Engineer: Which surface of the target does the binder cover?

Analyst: A patch of helices and an adjoining loop, mixing hydrophobic and charged side chains. The target is a dinitrogenase iron-molybdenum cofactor biosynthesis domain-containing protein from Candidatus Methanomassiliicoccus intestinalis, and the binder is a nanobody.

Engineer: The target sequence is: MKLCVSAEDPELESLVAEEFGHADYFIIYDSETREWNAYPNEATISAEGSGIMAAEQVVKLGPEVVLTGFVGPHGKKILEDAGIKLVFDEDGTVRSSIDRWLKKQ

The starting nanobody, numbered sequentially rather than by an antibody scheme, is: QVQLQESGGGLVQPGGSLRLSCAASGDTSSILLLGWYRQSPGKQRELVATIISSGGAEHVYSVKGRFTISRENAKNAWYLQMNSLKPEDTGVYYCHAFLKTGADSWGQGTQVTVSS

The predicted pose of the binder on its target:
């Protein structure tokens, strides 16, 4: 299963970013291989509406689920319409958020 | 697949207006968001405005208040109303569709030239 976590920094020990569209990084984690990569959020302050652009980038990365604090209504609609599951109110480290969610599966 | 057709570009004086149109055909139910990009000479293609199916629209700071993206869902078409045009708005404008598959679809581009 491919997971995406909004993150403040590019490492699994990084904190989960509270706001999806303003995250500095997206971490893509494969739960079967335990391999992961960090991708800078391309939706920078240069464009108003970073939630739409961030969601577009994440859809291209192809996760099945997104773990984040929260996501704005425009980003939420894009992610849901792409068939991506959203898990809100995540905090702590990226690793701890991933582990907590995987235990529930 | 989705095919896109732009129209409405041209030559205009500073302070003038143009309206760009884009029509989509093919598998239009796969479109997640629609938008306009532009490419100025010597620069990379950049976002101008984007709109989602529910009508939520976002514009880059440099065009906010001057440009307005809109859509007609029944026609699978969207528009960019460009007012108060400046020379720095000169470039090739591309309509864009982003699909559920993660793919992009692009029009051929239409030239907008703002010059005395």
């Amino acid at each position: 299963m491919k997971l995406c976590v909004s993150a403040e920094d590019p490492e699994l020990e990084s904190l989960v970013a509270e706001e999806f569209g303003h995250a500095d990084y997206f971490i893509i984690y494969d739960s079967e291989t335990r391999e992961w990569n960090a991708y800078p959020n391309e939706a920078t302050i240069s464009a108003e509406g970073s939630g739409i652009m961030a969601a577009e980038q994440v859809v291209k990365l192809g996760p099945e689920v997104v773990l984040t604090g929260f996501v704005g209504p425009h980003g939420k609609k894009i992610l849901e319409d792409a068939g991506i599951k959203l898990v809100f109110d995540e905090d702590g480290t990226v690793r701890s958020s991933i582990d907590r969610w995987l235990k529930k599966q | 697949q989705v095919q896109l057709q732009e129209s409405g570009g041209g030559l205009v004086q500073p302070g003038g207006s143009l309206r760009l149109s884009c029509a989509a055909s093919g598998d239009t139910s796969s479109i997640l968001l629609l938008g306009w990009y532009r490419q100025s000479p010597g620069k990379q293609r950049e976002l101008v405005a984007t709109i989602i199916s529910s009508g939520g629209a976002e514009h880059v700071y440099s065009v906010k208040g001057r440009f307005t993206i809109s859509r007609e869902n029944a026609k699978n078409a969207w528009y960019l109303q460009m007012n108060s045009l400046k020379p720095e708005d000169t470039g090739v404008y591309y309509c864009h569709a982003f699909l559920k598959t993660g793919a992009d679809s692009w029009g051929q581009g239409t030239q907008v030239t703002v010059s005395s």

How do they meet?

Analyst: The binder's CDR1 and CDR2 cover target Ile52 and Ile78, its CDR3 lies against Glu56, Val59 and Lys60, and its framework reaches Ala47, Glu48 and Met53. All structures and binding effects here are model predictions, so experiments might show something different.

Engineer: The first round changes the binder's glutamate 58 to aspartate, in CDR2. What happens?

Analyst: Predicted binding is about the same. Glutamate hydrogen-bonds to target His74 and rests against Gly49 and Ile52. The shorter aspartate keeps Ile52 and bonds to Ser46 instead, but sits near the like-charged Glu48. These changes may cancel, and the starting design remains the current lead.

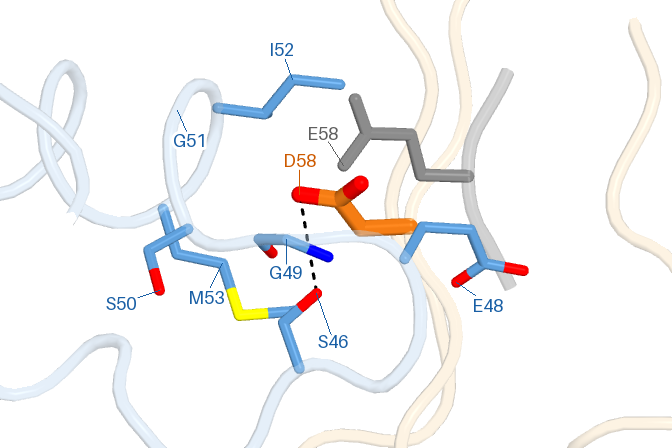
Glutamate 58 to aspartate near target Ser46, Glu48 and Ile52, with the old side chain gray, the new one orange and target residues blue. In every panel, a dashed line is a polar contact in that particular model; only those that persist from model to model count as bonds in the text.

Engineer: What about histidine 59 to tyrosine, next door?

Analyst: The predicted effect is neutral, so the lead stays. Histidine only grazes target Glu48, and tyrosine just brushes Ala47 and Met53.

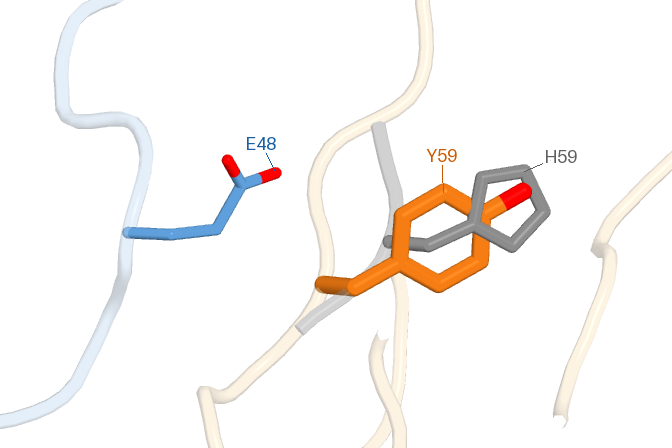
Histidine 59 to tyrosine beside target Glu48.

Engineer: And threonine 50 to valine in CDR2, with phenylalanine 98 to tryptophan and glycine 102 to aspartate in CDR3?

Analyst: A large predicted loss, with no reliable placement of the binder. In the lead, Thr50 touches target Ile52, Phe98 lies against Glu56, Val59 and Lys60, and Gly102 skims the latter two. Crowding is possible, but the mutations can't be separated here.

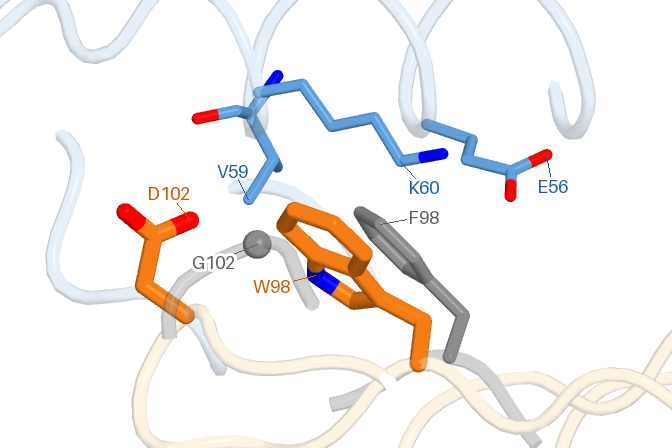
Phenylalanine 98 to tryptophan and glycine 102 to aspartate near target Glu56, Val59 and Lys60.

Engineer: How about leucine 32 to arginine in CDR1, histidine 59 to serine and phenylalanine 98 to serine?

Analyst: Predicted binding is far weaker, and no trustworthy complex emerges. The mutations replace hydrophobic side chains that touch target Asp81 and Val59, which may cost more than arginine could recover from the nearby acid.

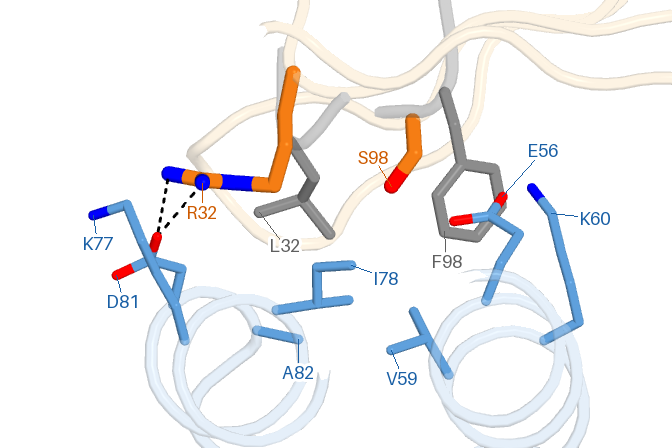
Leucine 32 to arginine and phenylalanine 98 to serine near target Val59, Lys60 and Asp81.

Engineer: What does phenylalanine 98 to tryptophan do alone?

Analyst: It is computed to be strongly unfavorable, leaving the binding arrangement uncertain. The space against target Glu56, Val59 and Lys60 probably can't take the larger double ring. This mutation could by itself account for round three.

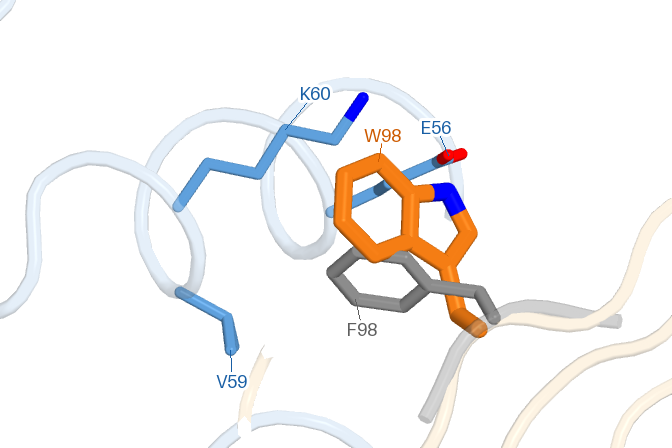
Phenylalanine 98 to tryptophan, laid onto the earlier design's pose beside target Glu56, Val59 and Lys60.

Engineer: And glycine 102 to tryptophan?

Analyst: That is a much poorer predicted binder, with no dependable pose. Glycine hardly meets target Val59 and Lys60. A rigid, bulky ring may not fit there, or may disturb the shape of CDR3.

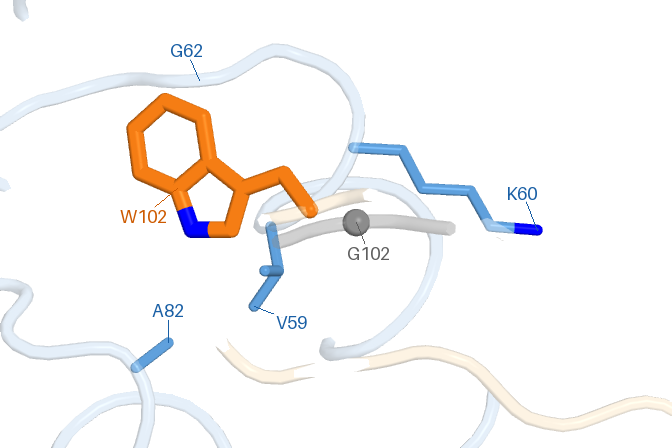
Glycine 102 to tryptophan near target Val59, Lys60 and Ala82.

Engineer: Next come alanine 57 to isoleucine in CDR2, histidine 59 to tyrosine and phenylalanine 98 to leucine.

Analyst: The predicted effect is positive, and this becomes the current lead. Leu98 keeps phenylalanine's partners, target Glu56, Val59 and Lys60, while Ile57 and Tyr59 touch only lightly. Binder Leu32 gains Val59 and Ala82, and Leu33 gains Glu56. The smaller leucine may let CDR1 settle closer, though its contribution isn't isolated.

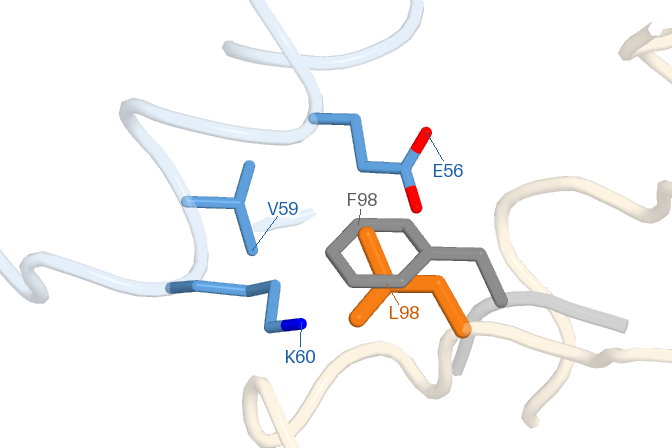
Phenylalanine 98 to leucine against target Glu56, Val59 and Lys60.

Engineer: From there, what about isoleucine 52 to glycine in CDR2, tyrosine 59 to proline and aspartate 104 to glutamate in CDR3?

Analyst: Predicted binding hardly changes, and the lead stands. Binder position 52 gives up target Ile52, His74 and Ile78, proline makes no lasting contact, and Glu104 preserves the salt bridge to Lys60. The binder shifts, bringing its Leu32 and Leu33 onto Ile78 and its Ile57 onto target Ile52, which may compensate.

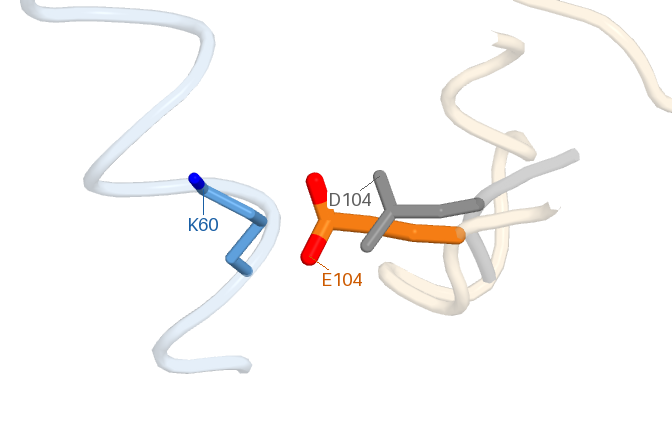
Aspartate 104 to glutamate beside target Lys60.

Engineer: And leucine 33 to phenylalanine in CDR1, serine 54 to leucine in CDR2 and aspartate 104 to asparagine?

Analyst: Together they are computed to be very unfavorable, with no credible docking. They add bulk where the binder meets target Glu56 and Lys77, and remove the charge that pairs with Lys60. Any of these could matter.

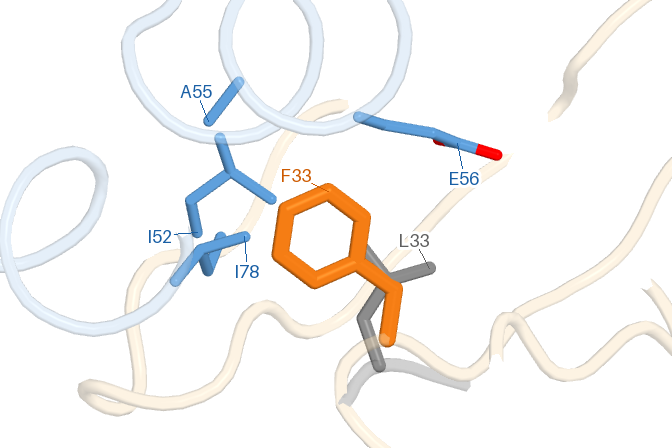
Leucine 33 to phenylalanine, laid onto the earlier design's pose near target Ile52, Glu56 and Ile78.

Engineer: What about leucine 33 to alanine, with histidine 96 to asparagine and glycine 102 to methionine in CDR3?

Analyst: A predicted loss. Ala33 still touches target Glu56, Asn96 bonds to Lys60, and Met102 reaches Val59, Gly62, Ala82 and Ile84. However, binder Leu32 loses Val59, and Tyr37 trades its bond with Glu56 for one with Lys60. The contacts don't clearly explain the decline.

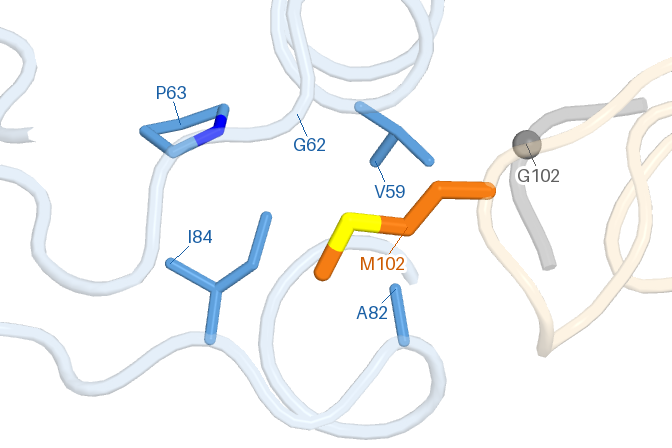
Glycine 102 to methionine among target Val59, Gly62, Ala82 and Ile84.

Engineer: How does leucine 33 to phenylalanine fare alone?

Analyst: Predicted binding is much weaker, and the binder has no well-defined position. Leucine sits against target Glu56, where an aromatic ring probably lacks room. That would suffice to explain round nine.

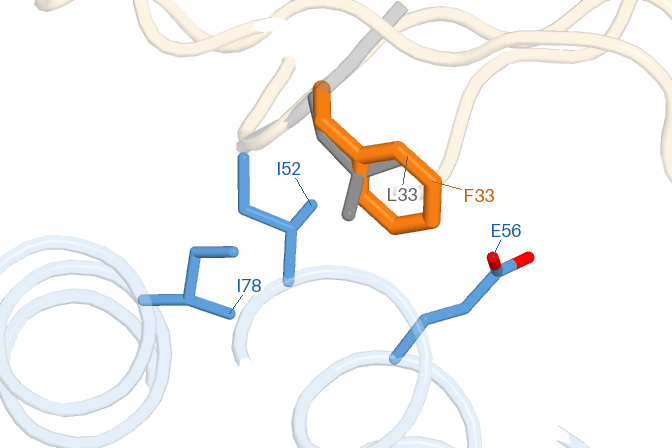
Leucine 33 to phenylalanine near target Ile52, Glu56 and Ile78.

Engineer: And leucine 33 to tyrosine, isoleucine 52 to glycine and glycine 56 to methionine, also in CDR2?

Analyst: The predicted effect is strongly negative, without a convincing complex. Gly52 is tolerated in round eight's combination, so I suspect another ring beside target Glu56. Methionine, replacing a glycine that skims target Ile52 and His74, could also contribute.

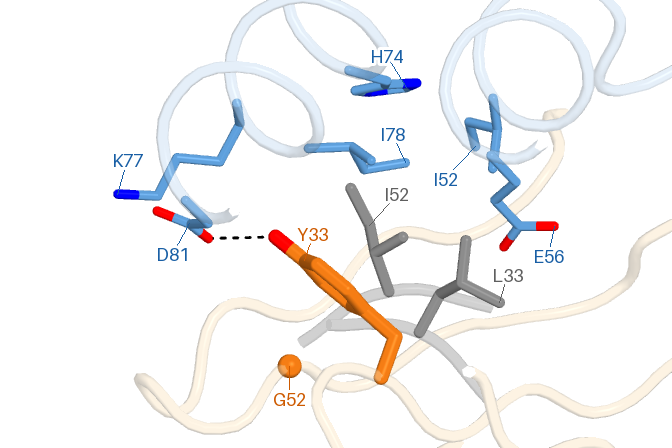
Leucine 33 to tyrosine and isoleucine 52 to glycine near target Ile52, Glu56, His74 and Ile78.

Engineer: What if we revert tyrosine 59 to histidine?

Analyst: That makes a poorer predicted binder. Both rings touch the target only faintly, but binder Val60 loses its contact with target Met53. The opposite mutation is neutral in round two, so tyrosine's value seems to depend on its surroundings.

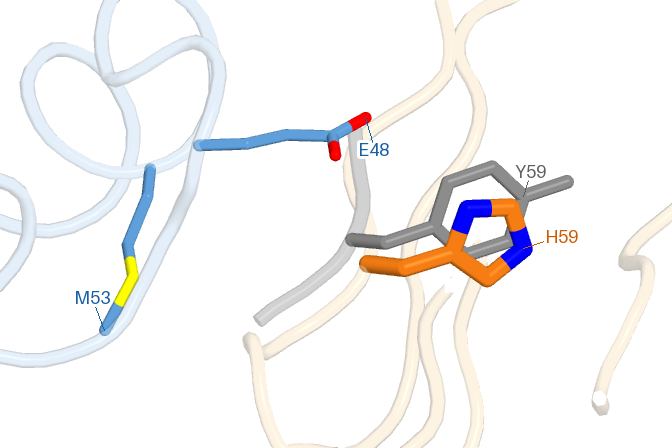
Tyrosine 59 to histidine near target Glu48 and Met53.

Engineer: How about leucine 33 to serine?

Analyst: A large predicted gain, making this the current lead. Leucine merely rests against target Glu56, whereas serine hydrogen-bonds to it. Binder Thr50 also bonds to Glu56, while Tyr37 lets go. Further along, binder Glu58 bonds to target Ser46, and Tyr59 pairs backbone to backbone with Ala47. A small hydroxyl seems to suit the carboxylate and let CDR2 seat against the loop.

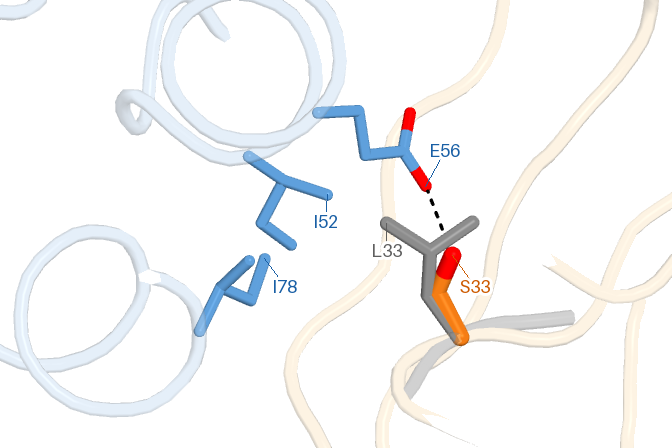
Leucine 33 to serine near target Ile52, Glu56 and Ile78.

Engineer: And then serine 33 to asparagine?

Analyst: Predicted binding is far weaker. Asparagine keeps the bond to target Glu56 and adds contact with Ile78, but binder Glu58 and Tyr59 lose their bonds to Ser46, Ala47 and Glu48. The larger amide may pry the binder off that loop, so bonding to Glu56 isn't enough.

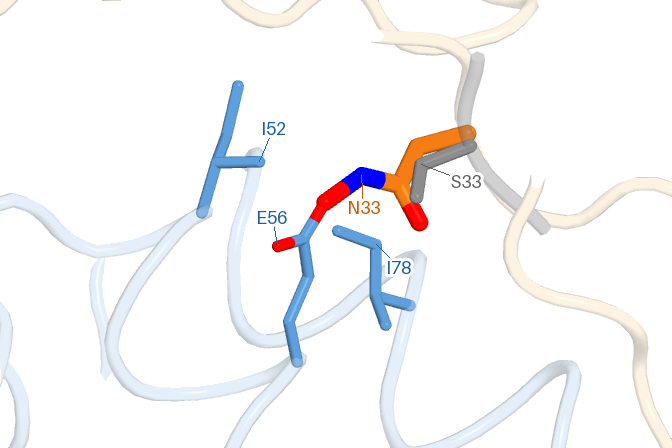
Serine 33 to asparagine near target Ile52, Glu56 and Ile78.

Engineer: What about threonine 50 to serine, tyrosine 59 to aspartate and leucine 98 to arginine?

Analyst: The set is computed to be highly unfavorable, and its pose is unresolved. It trims a side chain touching target Ile52, puts an acid near Glu48 and brings positive charge toward Lys60. Repulsion is plausible, though no single cause is established.

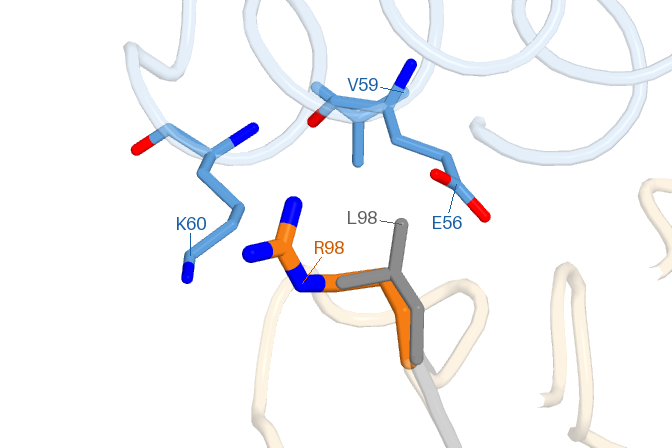
Leucine 98 to arginine, laid onto the earlier design's pose beside target Glu56, Val59 and Lys60.

Engineer: And leucine 32 to phenylalanine, serine 54 to threonine and leucine 98 to tryptophan?

Analyst: A steep predicted loss, with no reliable binding mode. In the lead, Leu32 fits against target Val59, Asp81 and Ala82, and Ser54 against Lys77. All three side chains grow, and round five makes tryptophan the main suspect.

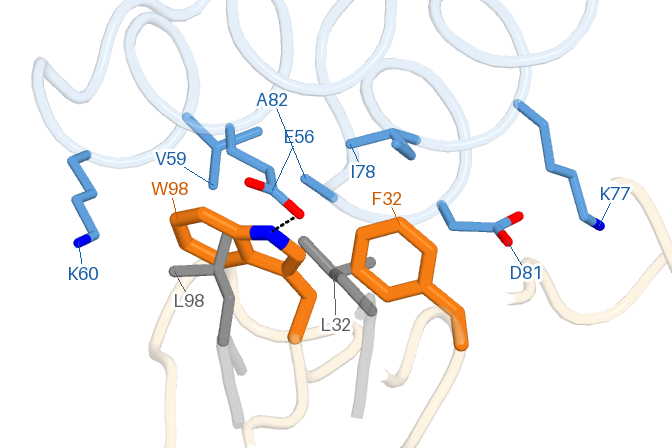
Leucine 32 to phenylalanine and leucine 98 to tryptophan near target Glu56, Val59, Asp81 and Ala82.

Engineer: What about glycine 56 to serine, isoleucine 57 to threonine and tyrosine 59 to valine?

Analyst: The predicted effect is negative. Ser56 gains a hydrogen bond to target His74, and Thr57 stays peripheral. Val59 lacks tyrosine's backbone bonds to target Ala47 and Glu48, and binder Glu58 loses Ser46 and Gly51. A looser hold on the loop probably outweighs the new bond.

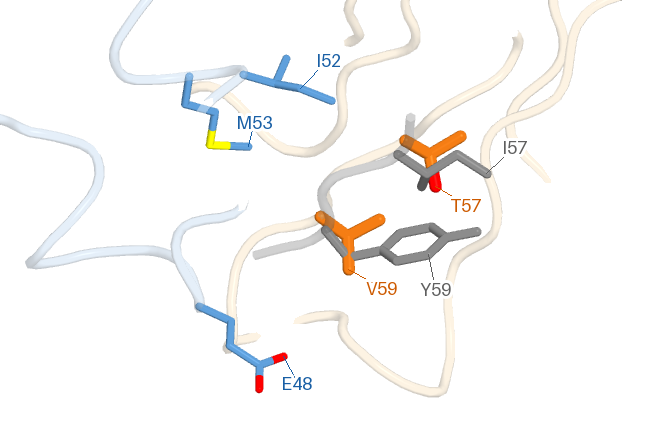
Tyrosine 59 to valine and isoleucine 57 to threonine near target Glu48, Ile52 and Met53.

Engineer: Which design is best overall?

Analyst: Round fourteen's, a far better predicted binder than the start, with a confidently modelled interface. It carries leucine 33 to serine, alanine 57 to isoleucine, histidine 59 to tyrosine and phenylalanine 98 to leucine.

Its sequence is: QVQLQESGGGLVQPGGSLRLSCAASGDTSSILSLGWYRQSPGKQRELVATIISSGGIEYVYSVKGRFTISRENAKNAWYLQMNSLKPEDTGVYYCHALLKTGADSWGQGTQVTVSS

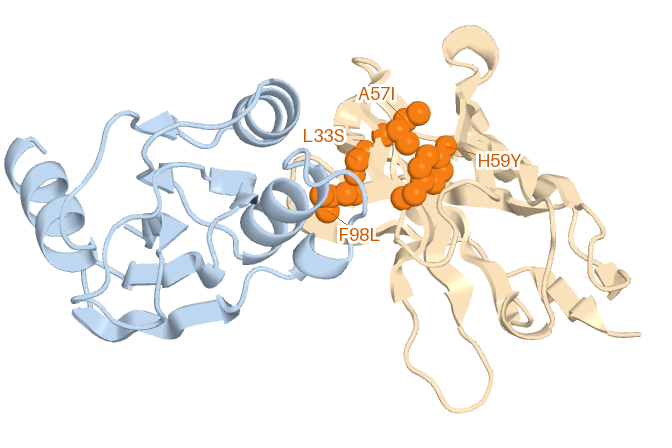
The whole final complex, with the target pale blue, the binder pale orange and side chains that differ from the start as orange spheres.

Engineer: So what does this target want from a binder?

Analyst: The predictions favor small hydroxyl side chains, binder Ser33 and Thr50, bonding to target Glu56. They favor moderate hydrophobic ones, Leu32 and Leu98, around target Val59, and an acid at binder 104 opposite Lys60. Binder Ile52 covers target Ile52, His74 and Ile78, though it appears less essential.

Along the target's Ile45 to Gly51 stretch, the favored design has binder Glu58 accepting hydrogen bonds, Tyr59 and Tyr61 pairing through their backbones, and Lys64 forming a salt bridge with Glu48.

The predictions argue against aromatic rings or asparagine at binder 33, tryptophan at 98 or 102, and extra contacts that come at the cost of the hold on the target's loop.